Residue replacements in a minibinder against a CBM1 domain-containing protein

The target was a CBM1 domain-containing protein from Saprolegniaceae.

Target sequence: MVGFNTLLSLLSLALPLVSSHGIVSNPFAEFKADVMHTTYVAEIQAFLPGKFNGSPRDNAVNFNKAFKAQSKYKTLRAMLDPHGPDCGNTLTNVARKEIPSNGKMTFQNPDTGEGFIPSHTGPCEVWLDNKRVFQNDDCATNFPQKPAANLPVDYSSCGAKGCMLRFYWIALHSPRWQVYKNCVPLLGYGQKPAKKPTVPMWGQCGGRAYIGYTTCVSGTRCTRINDGYFQCRPNRLLRDE

Starting binder sequence: DRAELERFLAKAQERLRKLQKSLAEVEARVKRDGDTGAPSQAELREYREQISNKKIEVQALEGELAR

Modelled complex:
Amino acid sequence: MVGFNTLLSLLSLALPLVSSHGIVSNPFAEFKADVMHTTYVAEIQAFLPGKFNGSPRDNAVNFNKAFKAQSKYKTLRAMLDPHGPDCGNTLTNVARKEIPSNGKMTFQNPDTGEGFIPSHTGPCEVWLDNKRVFQNDDCATNFPQKPAANLPVDYSSCGAKGCMLRFYWIALHSPRWQVYKNCVPLLGYGQKPAKKPTVPMWGQCGGRAYIGYTTCVSGTRCTRINDGYFQCRPNRLLRDE
Amino acid sequence: DRAELERFLAKAQERLRKLQKSLAEVEARVKRDGDTGAPSQAELREYREQISNKKIEVQALEGELAR
């Protein structure tokens, strides 16, 4: 009896390796202070026709077939907007980010060095305000790049006053569908910030999983404290490094 | 200069307290409801990482104020 339970416990230990998270990393999202950054923001019990308790790939195929056959939701955004908070855990009242010059948006889990987690099949969309500028039926399968997925995004509709980037993704690896939402306020297409953004004194400026600004305010230098945490320290303190 | 460091320290300490509260809430949920698998373990890992980094920030500020 005890040996049989030990074998079952080993099978249970395999489940904690399933990760369900990632963030929009360029242009980077900023998050509420006391929340998990990379998590889904809602779950949806499967309600479309079809089987959703199979392989992640089969579930995504069945979702896309059923989604295209119904007429209630014209877009993934329309289906996902009622579920979880607007913009999820990301902040909208923060500095507008420069639009990447290469016309891409990156998505990644900075802790694991992955883009989309391969088992988290399902469609995603990118919107600028009310215009859909990217869509794919299975973003994890079709954008498997590491350490970040690179999504081609048409930023040209983001006018001189800026716009709000909205990322929507549904992960379909189980019948409880996971909803991911990230928002990033953007500068207008082709605009640069009036001043180079800087990290204040004592602020984090780097580290293994860090996503954010990396240039320290004048009089400080980005200083390694450990592999996961670099800090803007006054130049006079650098003798203690 | 010293007043500015004291403000930074108070802000970092408040954020550390909020992170510790969030971790305790996740830990209590797991104890109450049992292991919910990967999402609970990912939440625990992320809060513990953020707490570790914020403690380093607090230590650096405390060290500067002690000079």

All structures and outcomes described here were computed, and none was verified by measurement.

The first design combined S22K, in the binder's first helix, with R67K at its C-terminus, and binding to the target probably persisted unchanged. One replacement added a positive charge and the other conserved one. Neither binder could be placed reliably on the target, so no contacts could be compared. The starting sequence remained the incumbent, the best design so far and the parent of the next.

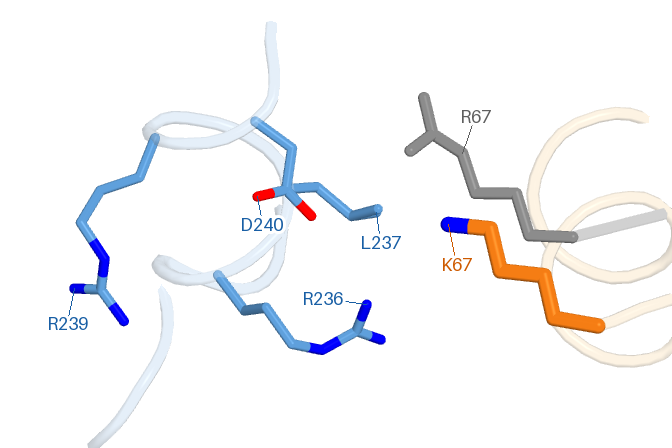
R67K is shown with target R236, L237, R239 and D240, with the old side chain gray, the new one orange and the target's residues blue. Here and below, any dashes link polar atoms that lie close in one sampled model; the text counts only contacts that most of the models share.

E64K made predicted binding weaker. It reversed a charge near the end of the second helix, which suggested that glutamate suited this position better than lysine, although the binding geometry was too uncertain to show why.

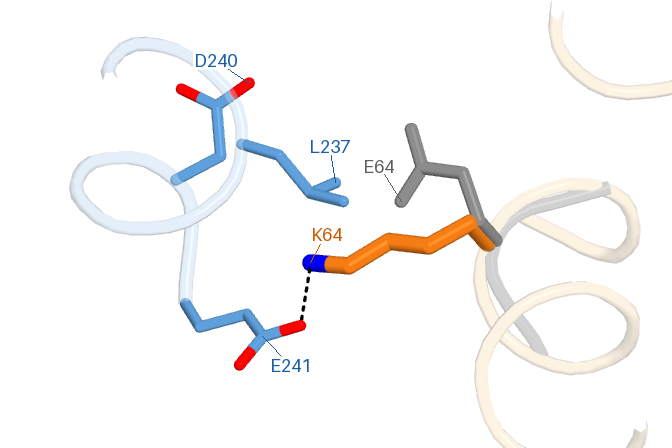
E64K is shown with target L237, D240 and E241, with the old binder laid onto the new pose.

E43L and E46D were evaluated next, and the result was a looser predicted binder than the incumbent. The second helix exchanged one glutamate for a hydrophobic residue and another for a shorter acid. Without a dependable pose, the loss had no structural explanation.

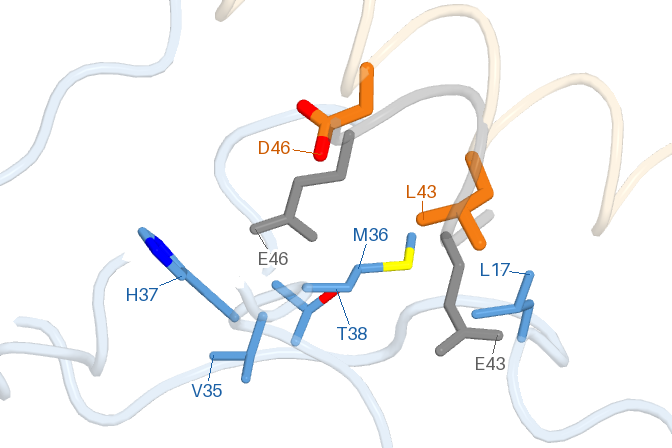
E46D and E43L appear with target L17, V35, M36, H37 and T38.

For the design carrying E46D, I56M, A60G and L61G, binding probably deteriorated. Glycine and aspartate both favor helices less than the residues they replaced, so the combination may have loosened the second helix. The pose remained unresolved, and no single replacement could be blamed.

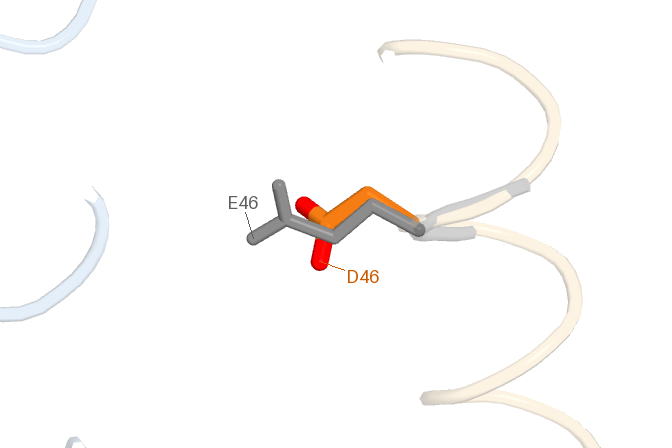
E46D is shown with the old binder laid onto the new pose and no target residue close enough to draw.

Y47Q with E64K made modelled binding weaker. The pair removed an aromatic ring and repeated the earlier charge reversal. The outcome agreed with that of E64K alone, but the placement was again uncertain and the effect of Y47Q unknown.

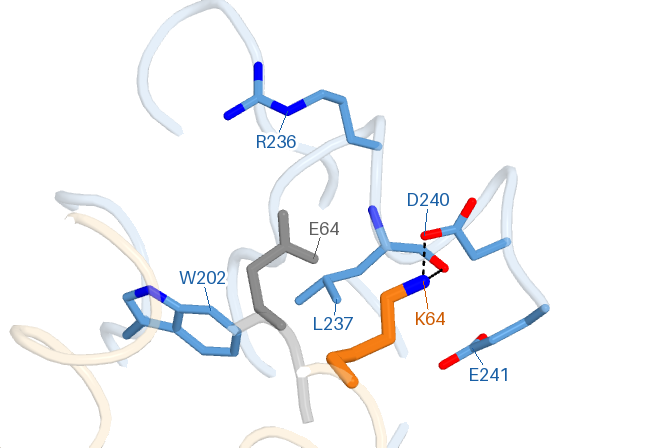
E64K appears with target W202, R236, L237, D240 and E241.

When E43P was evaluated, the design was predicted to bind about as tightly as the incumbent, which was kept. Proline usually disturbs a helix but may have been tolerated this near the start of the second one. No trustworthy contacts were available to say more.

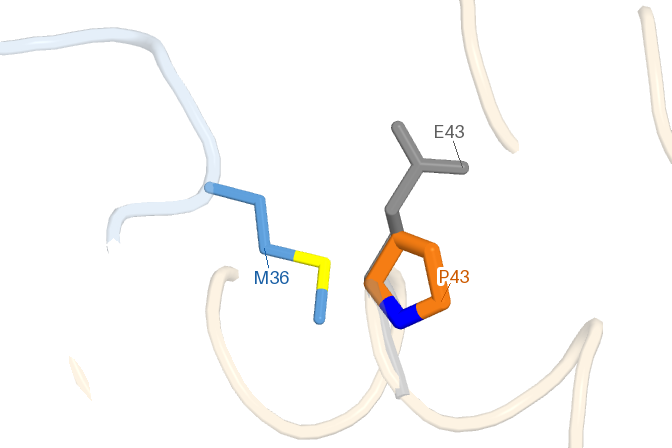
E43P is shown with target M36, with the old binder laid onto the new pose.

With P39D and E64D, binding probably stayed much the same. These put an aspartate toward each end of the second helix without settling the binder into a definite position, and neither was carried forward.

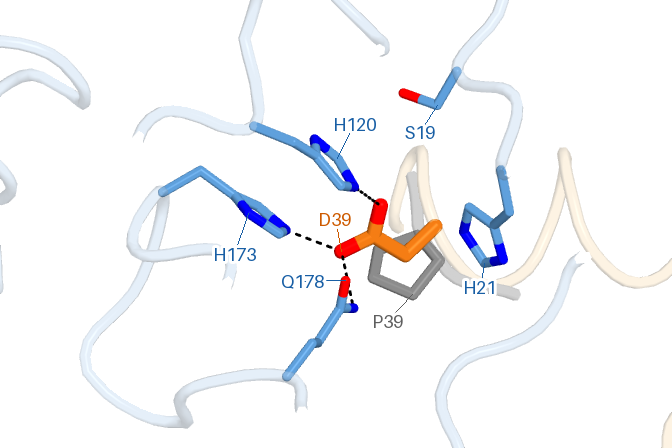
P39D is shown with target S19, H21, H120, H173 and Q178, with the old binder laid onto the new pose.

A38M with E46W made predicted binding far stronger, and this design became the incumbent. For the first time the binder had a credible pose. Its M38, at the start of the second helix, rested against target V18, while its W46 lay across target D34, V35 and M36. Tryptophan offers a broad, largely nonpolar face suited to valine and methionine, and it also removed an acid from beside the target's aspartate. That plausibly anchored the helix, although this comparison could not divide the credit between the two replacements.

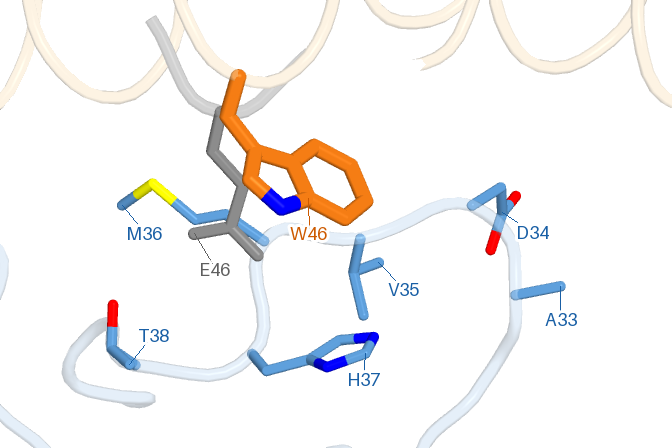
E46W appears with the target stretch from A33 to T38.

The next design tested L5V and F8Y, both in the first helix, and was a looser predicted binder than the incumbent. Binder L5 had grazed target R236, whereas valine made no lasting contact. Binder F8 had rested on target M201 and W202, whereas the more polar tyrosine only brushed P200 and M201. The pose shifted, breaking a hydrogen bond from binder E57 to target Q231 and a salt bridge from binder R67 to target D240, so the cost may have arisen partly away from the replaced positions.

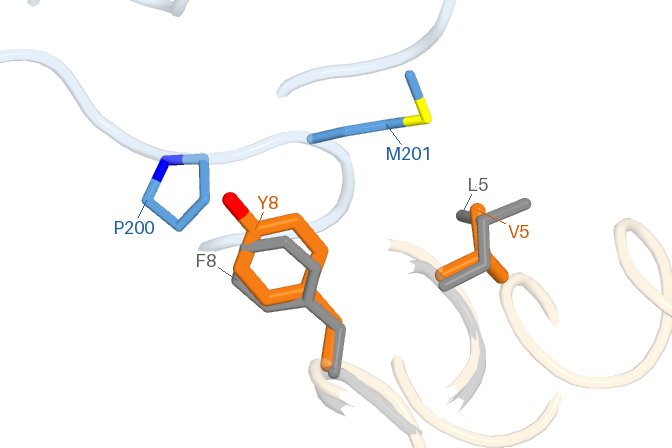
F8Y and L5V are shown with target P200 and M201, with the old binder laid onto the new pose.

For the L19K design, binding probably deteriorated sharply. This first-helix leucine had lain against target D34. Lysine formed a salt bridge with the same residue, but binder R15 lost its contact with target A33. A salt bridge must repay the cost of stripping water from two charges, and here it was apparently a poor substitute for nonpolar packing.

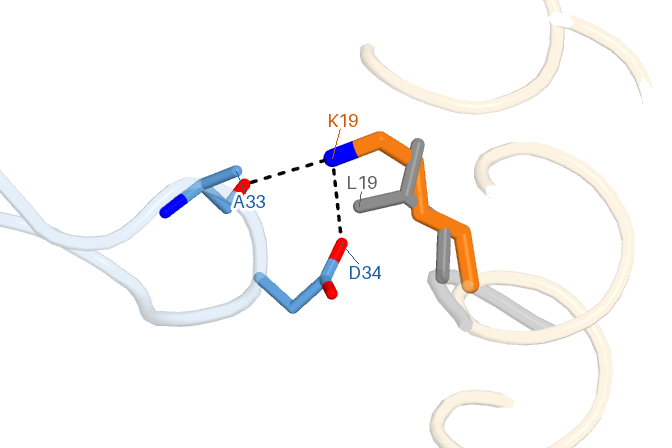
L19K appears with target A33 and D34.

N53D made computed binding far weaker. From the middle of the second helix, the asparagine had hydrogen-bonded to target N226 and leaned on target Y229. With aspartate, the binder could no longer be placed reliably. The two side chains are nearly identical in shape, so the likely cause was the added charge or the loss of the amide's hydrogen-bond donor.

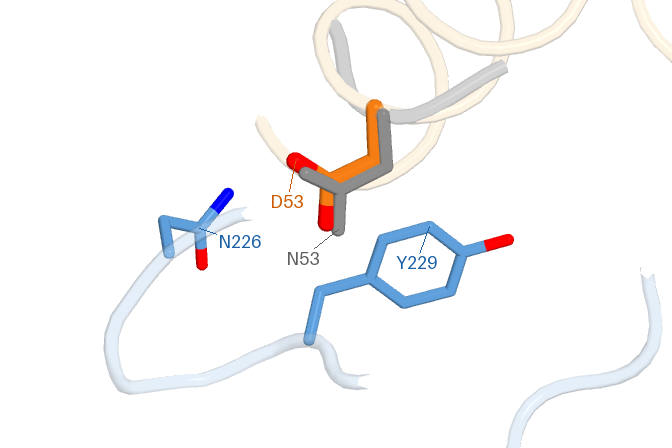
N53D is shown with target N226 and Y229, with the variant laid onto the earlier design's pose.

L5M, R45T, L61Y and E64D were evaluated together and gave a much looser predicted binder. Binder E64 had formed a salt bridge with target R236 and touched L237, whereas the shorter aspartate met target W202 instead. Binder Y61 kept the leucine's contact with W202, M5 only skimmed the target, and position 45 had no steady partner before or after. Elsewhere, binder F8 moved from target M201 and W202 to P200, and binder E57 lost its bond to target Q231. The missing salt bridge may have contributed, but its effect was not isolated.

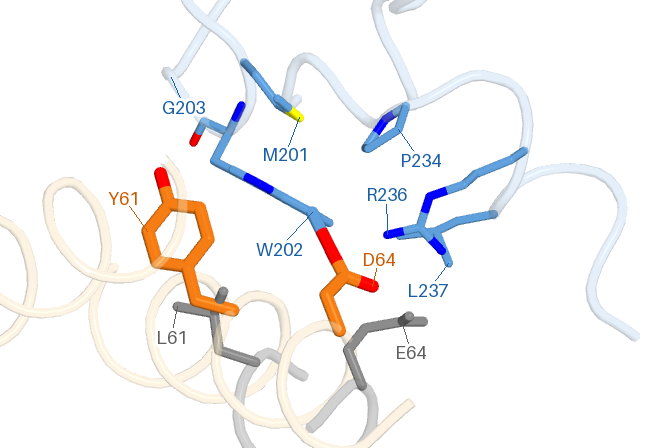
E64D and L61Y appear with target M201, W202, G203, P234, R236 and L237.

For the A60G design, binding probably improved, making it the new incumbent. The second-helix alanine had pressed against target W202, and glycine formed a backbone hydrogen bond to that residue instead. Removing the methyl group presumably allowed a closer approach. As the pose shifted, binder N53 traded its hydrogen bond to target N226 for a backbone one with Y229, binder L19 reached target A33, and binder F8 left target M201 and W202 for P200. A60G had earlier been part of a losing combination, which shows how little a group's outcome says about each member.

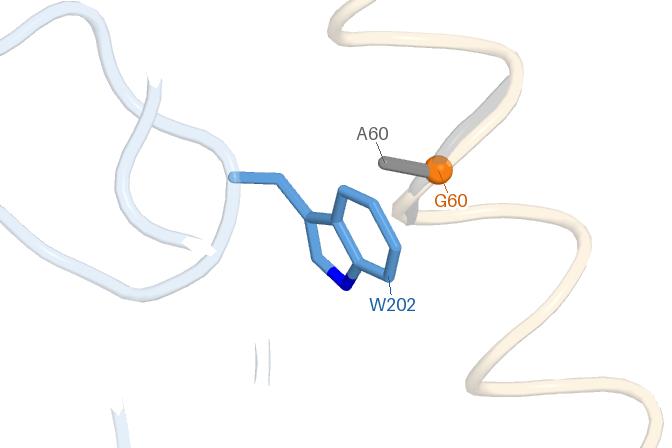
A60G is shown with target W202, with the old binder laid onto the new pose.

S22N made no appreciable difference to predicted binding, and the incumbent stood. Serine and asparagine each hydrogen-bonded from the first helix to the backbone of target D34. Contacts from binder L19 to target A33 and from binder Y47 to target D34 disappeared at no evident net cost.

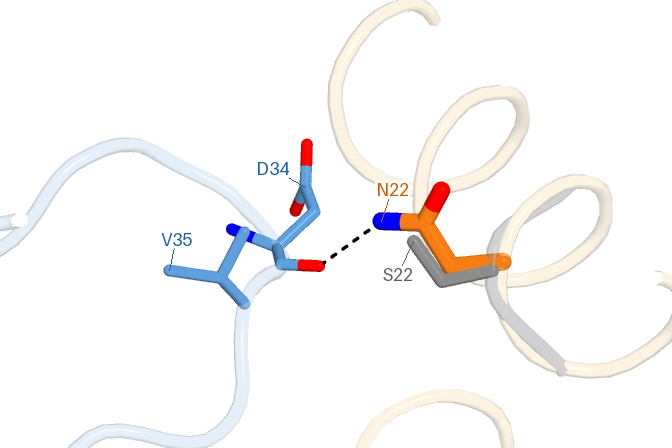
S22N is shown with target D34 and V35, with the old binder laid onto the new pose.

F8N, S22N, M38A and P39D were then evaluated as a group, giving a tighter predicted binder that became the incumbent. Binder N22 now bonded to both the backbone and the side chain of target D34, and binder L19 settled against that residue, while the same two contacts were lost as with S22N alone. Binder D39 sat against target S19, where proline had only grazed V18 and S19. Binder N8 kept just a light touch on target P200, and position 38 had no steady contact as either methionine or alanine. Since S22N alone had been neutral, the gain presumably needed at least one of the other replacements. Giving up the methionine also hinted that W46 was the more lasting asset of the earlier pair.

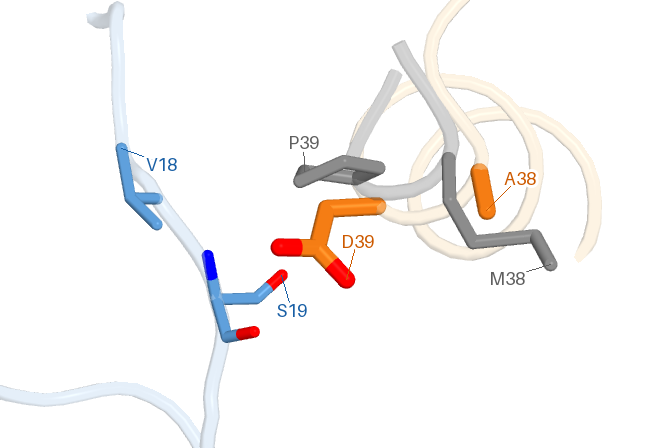
P39D and M38A are shown with target V18 and S19, with the old binder laid onto the new pose.

With E25R, E43R, E57Q and G60D, binding probably deteriorated greatly. Binder D60 lost the glycine's backbone bond to target W202, though it still touched that residue and gained a hydrogen bond to Q231 and a salt bridge with R233. Binder R43 and Q57 added hydrogen bonds to target T39 and the W202 backbone, respectively, while binder R25 found no partner. Binder E49 paired with target R208, and binder N53 switched its hydrogen bond from target Y229 back to N226. So many added contacts did not explain the decline, although losing the backbone bonds or partly burying new charges may have outweighed them.

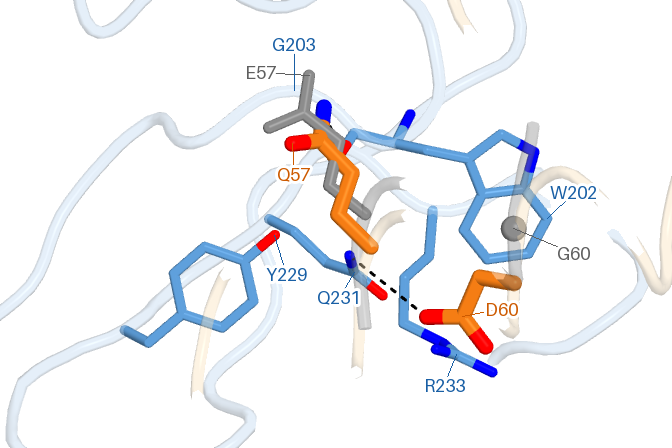
E57Q and G60D appear with target W202, G203, Y229, Q231 and R233.

R15Q, N22D, L61A and R67V together made expected binding far weaker. Binder D22 put a negative charge beside target D34 in place of the asparagine's hydrogen bonds, and the small A61 scarcely reached target W202, against which leucine had rested. Binder Q15 preserved the contact with target A33. Binder V67 removed a positive charge from beside target R236 but gave up most of the contact there. Repulsion at position 22 and lost packing at 61 were plausible causes that could not be separated.

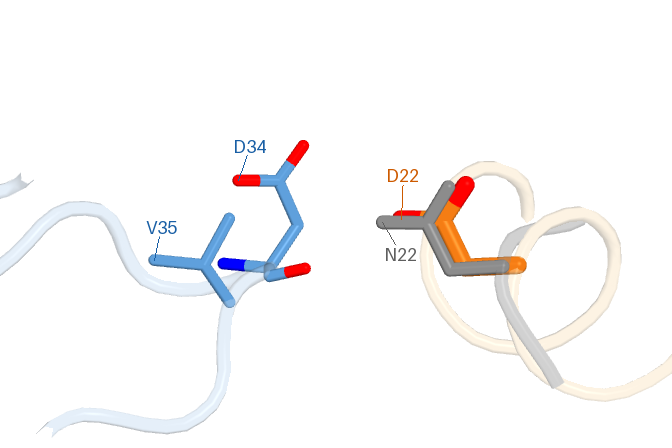
N22D appears with target D34 and V35.

The best design overall carried F8N, S22N, P39D, E46W and A60G. It had a confidently modelled interface and was predicted to bind far better than the start.

Final binder sequence: DRAELERNLAKAQERLRKLQKNLAEVEARVKRDGDTGADSQAELRWYREQISNKKIEVQGLEGELAR

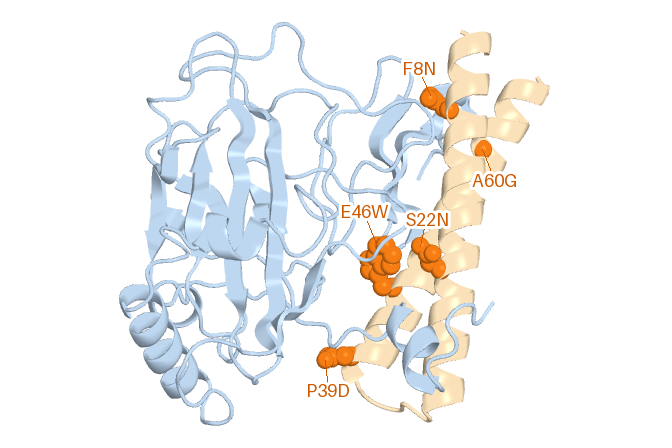
The whole final complex is shown with the target pale blue, the binder pale orange and the side chains that differ from the start as orange spheres.

The predictions favored a binder that engaged the target at three main sites. At the target loop from A33 to H37, they favored a large aromatic residue at binder position 46, leucine rather than lysine at 19, and a neutral hydrogen-bond donor at 22, supported by binder R15, K18 and E43. At target Y229, they favored asparagine at binder position 53, with I56 alongside. Around target W202, they favored glycine at binder position 60, flanked by E57 and L61, with a glutamate at 64 long enough to reach target R236.

The clearest things to avoid were lysine at binder positions 19 and 64 and aspartate at 53, each tested alone. Aspartate at 22 or 60 and a very small residue at 61 were suspect, but appeared only in combinations. Added salt bridges were no assurance of better predicted binding when they displaced nonpolar packing or backbone hydrogen bonds.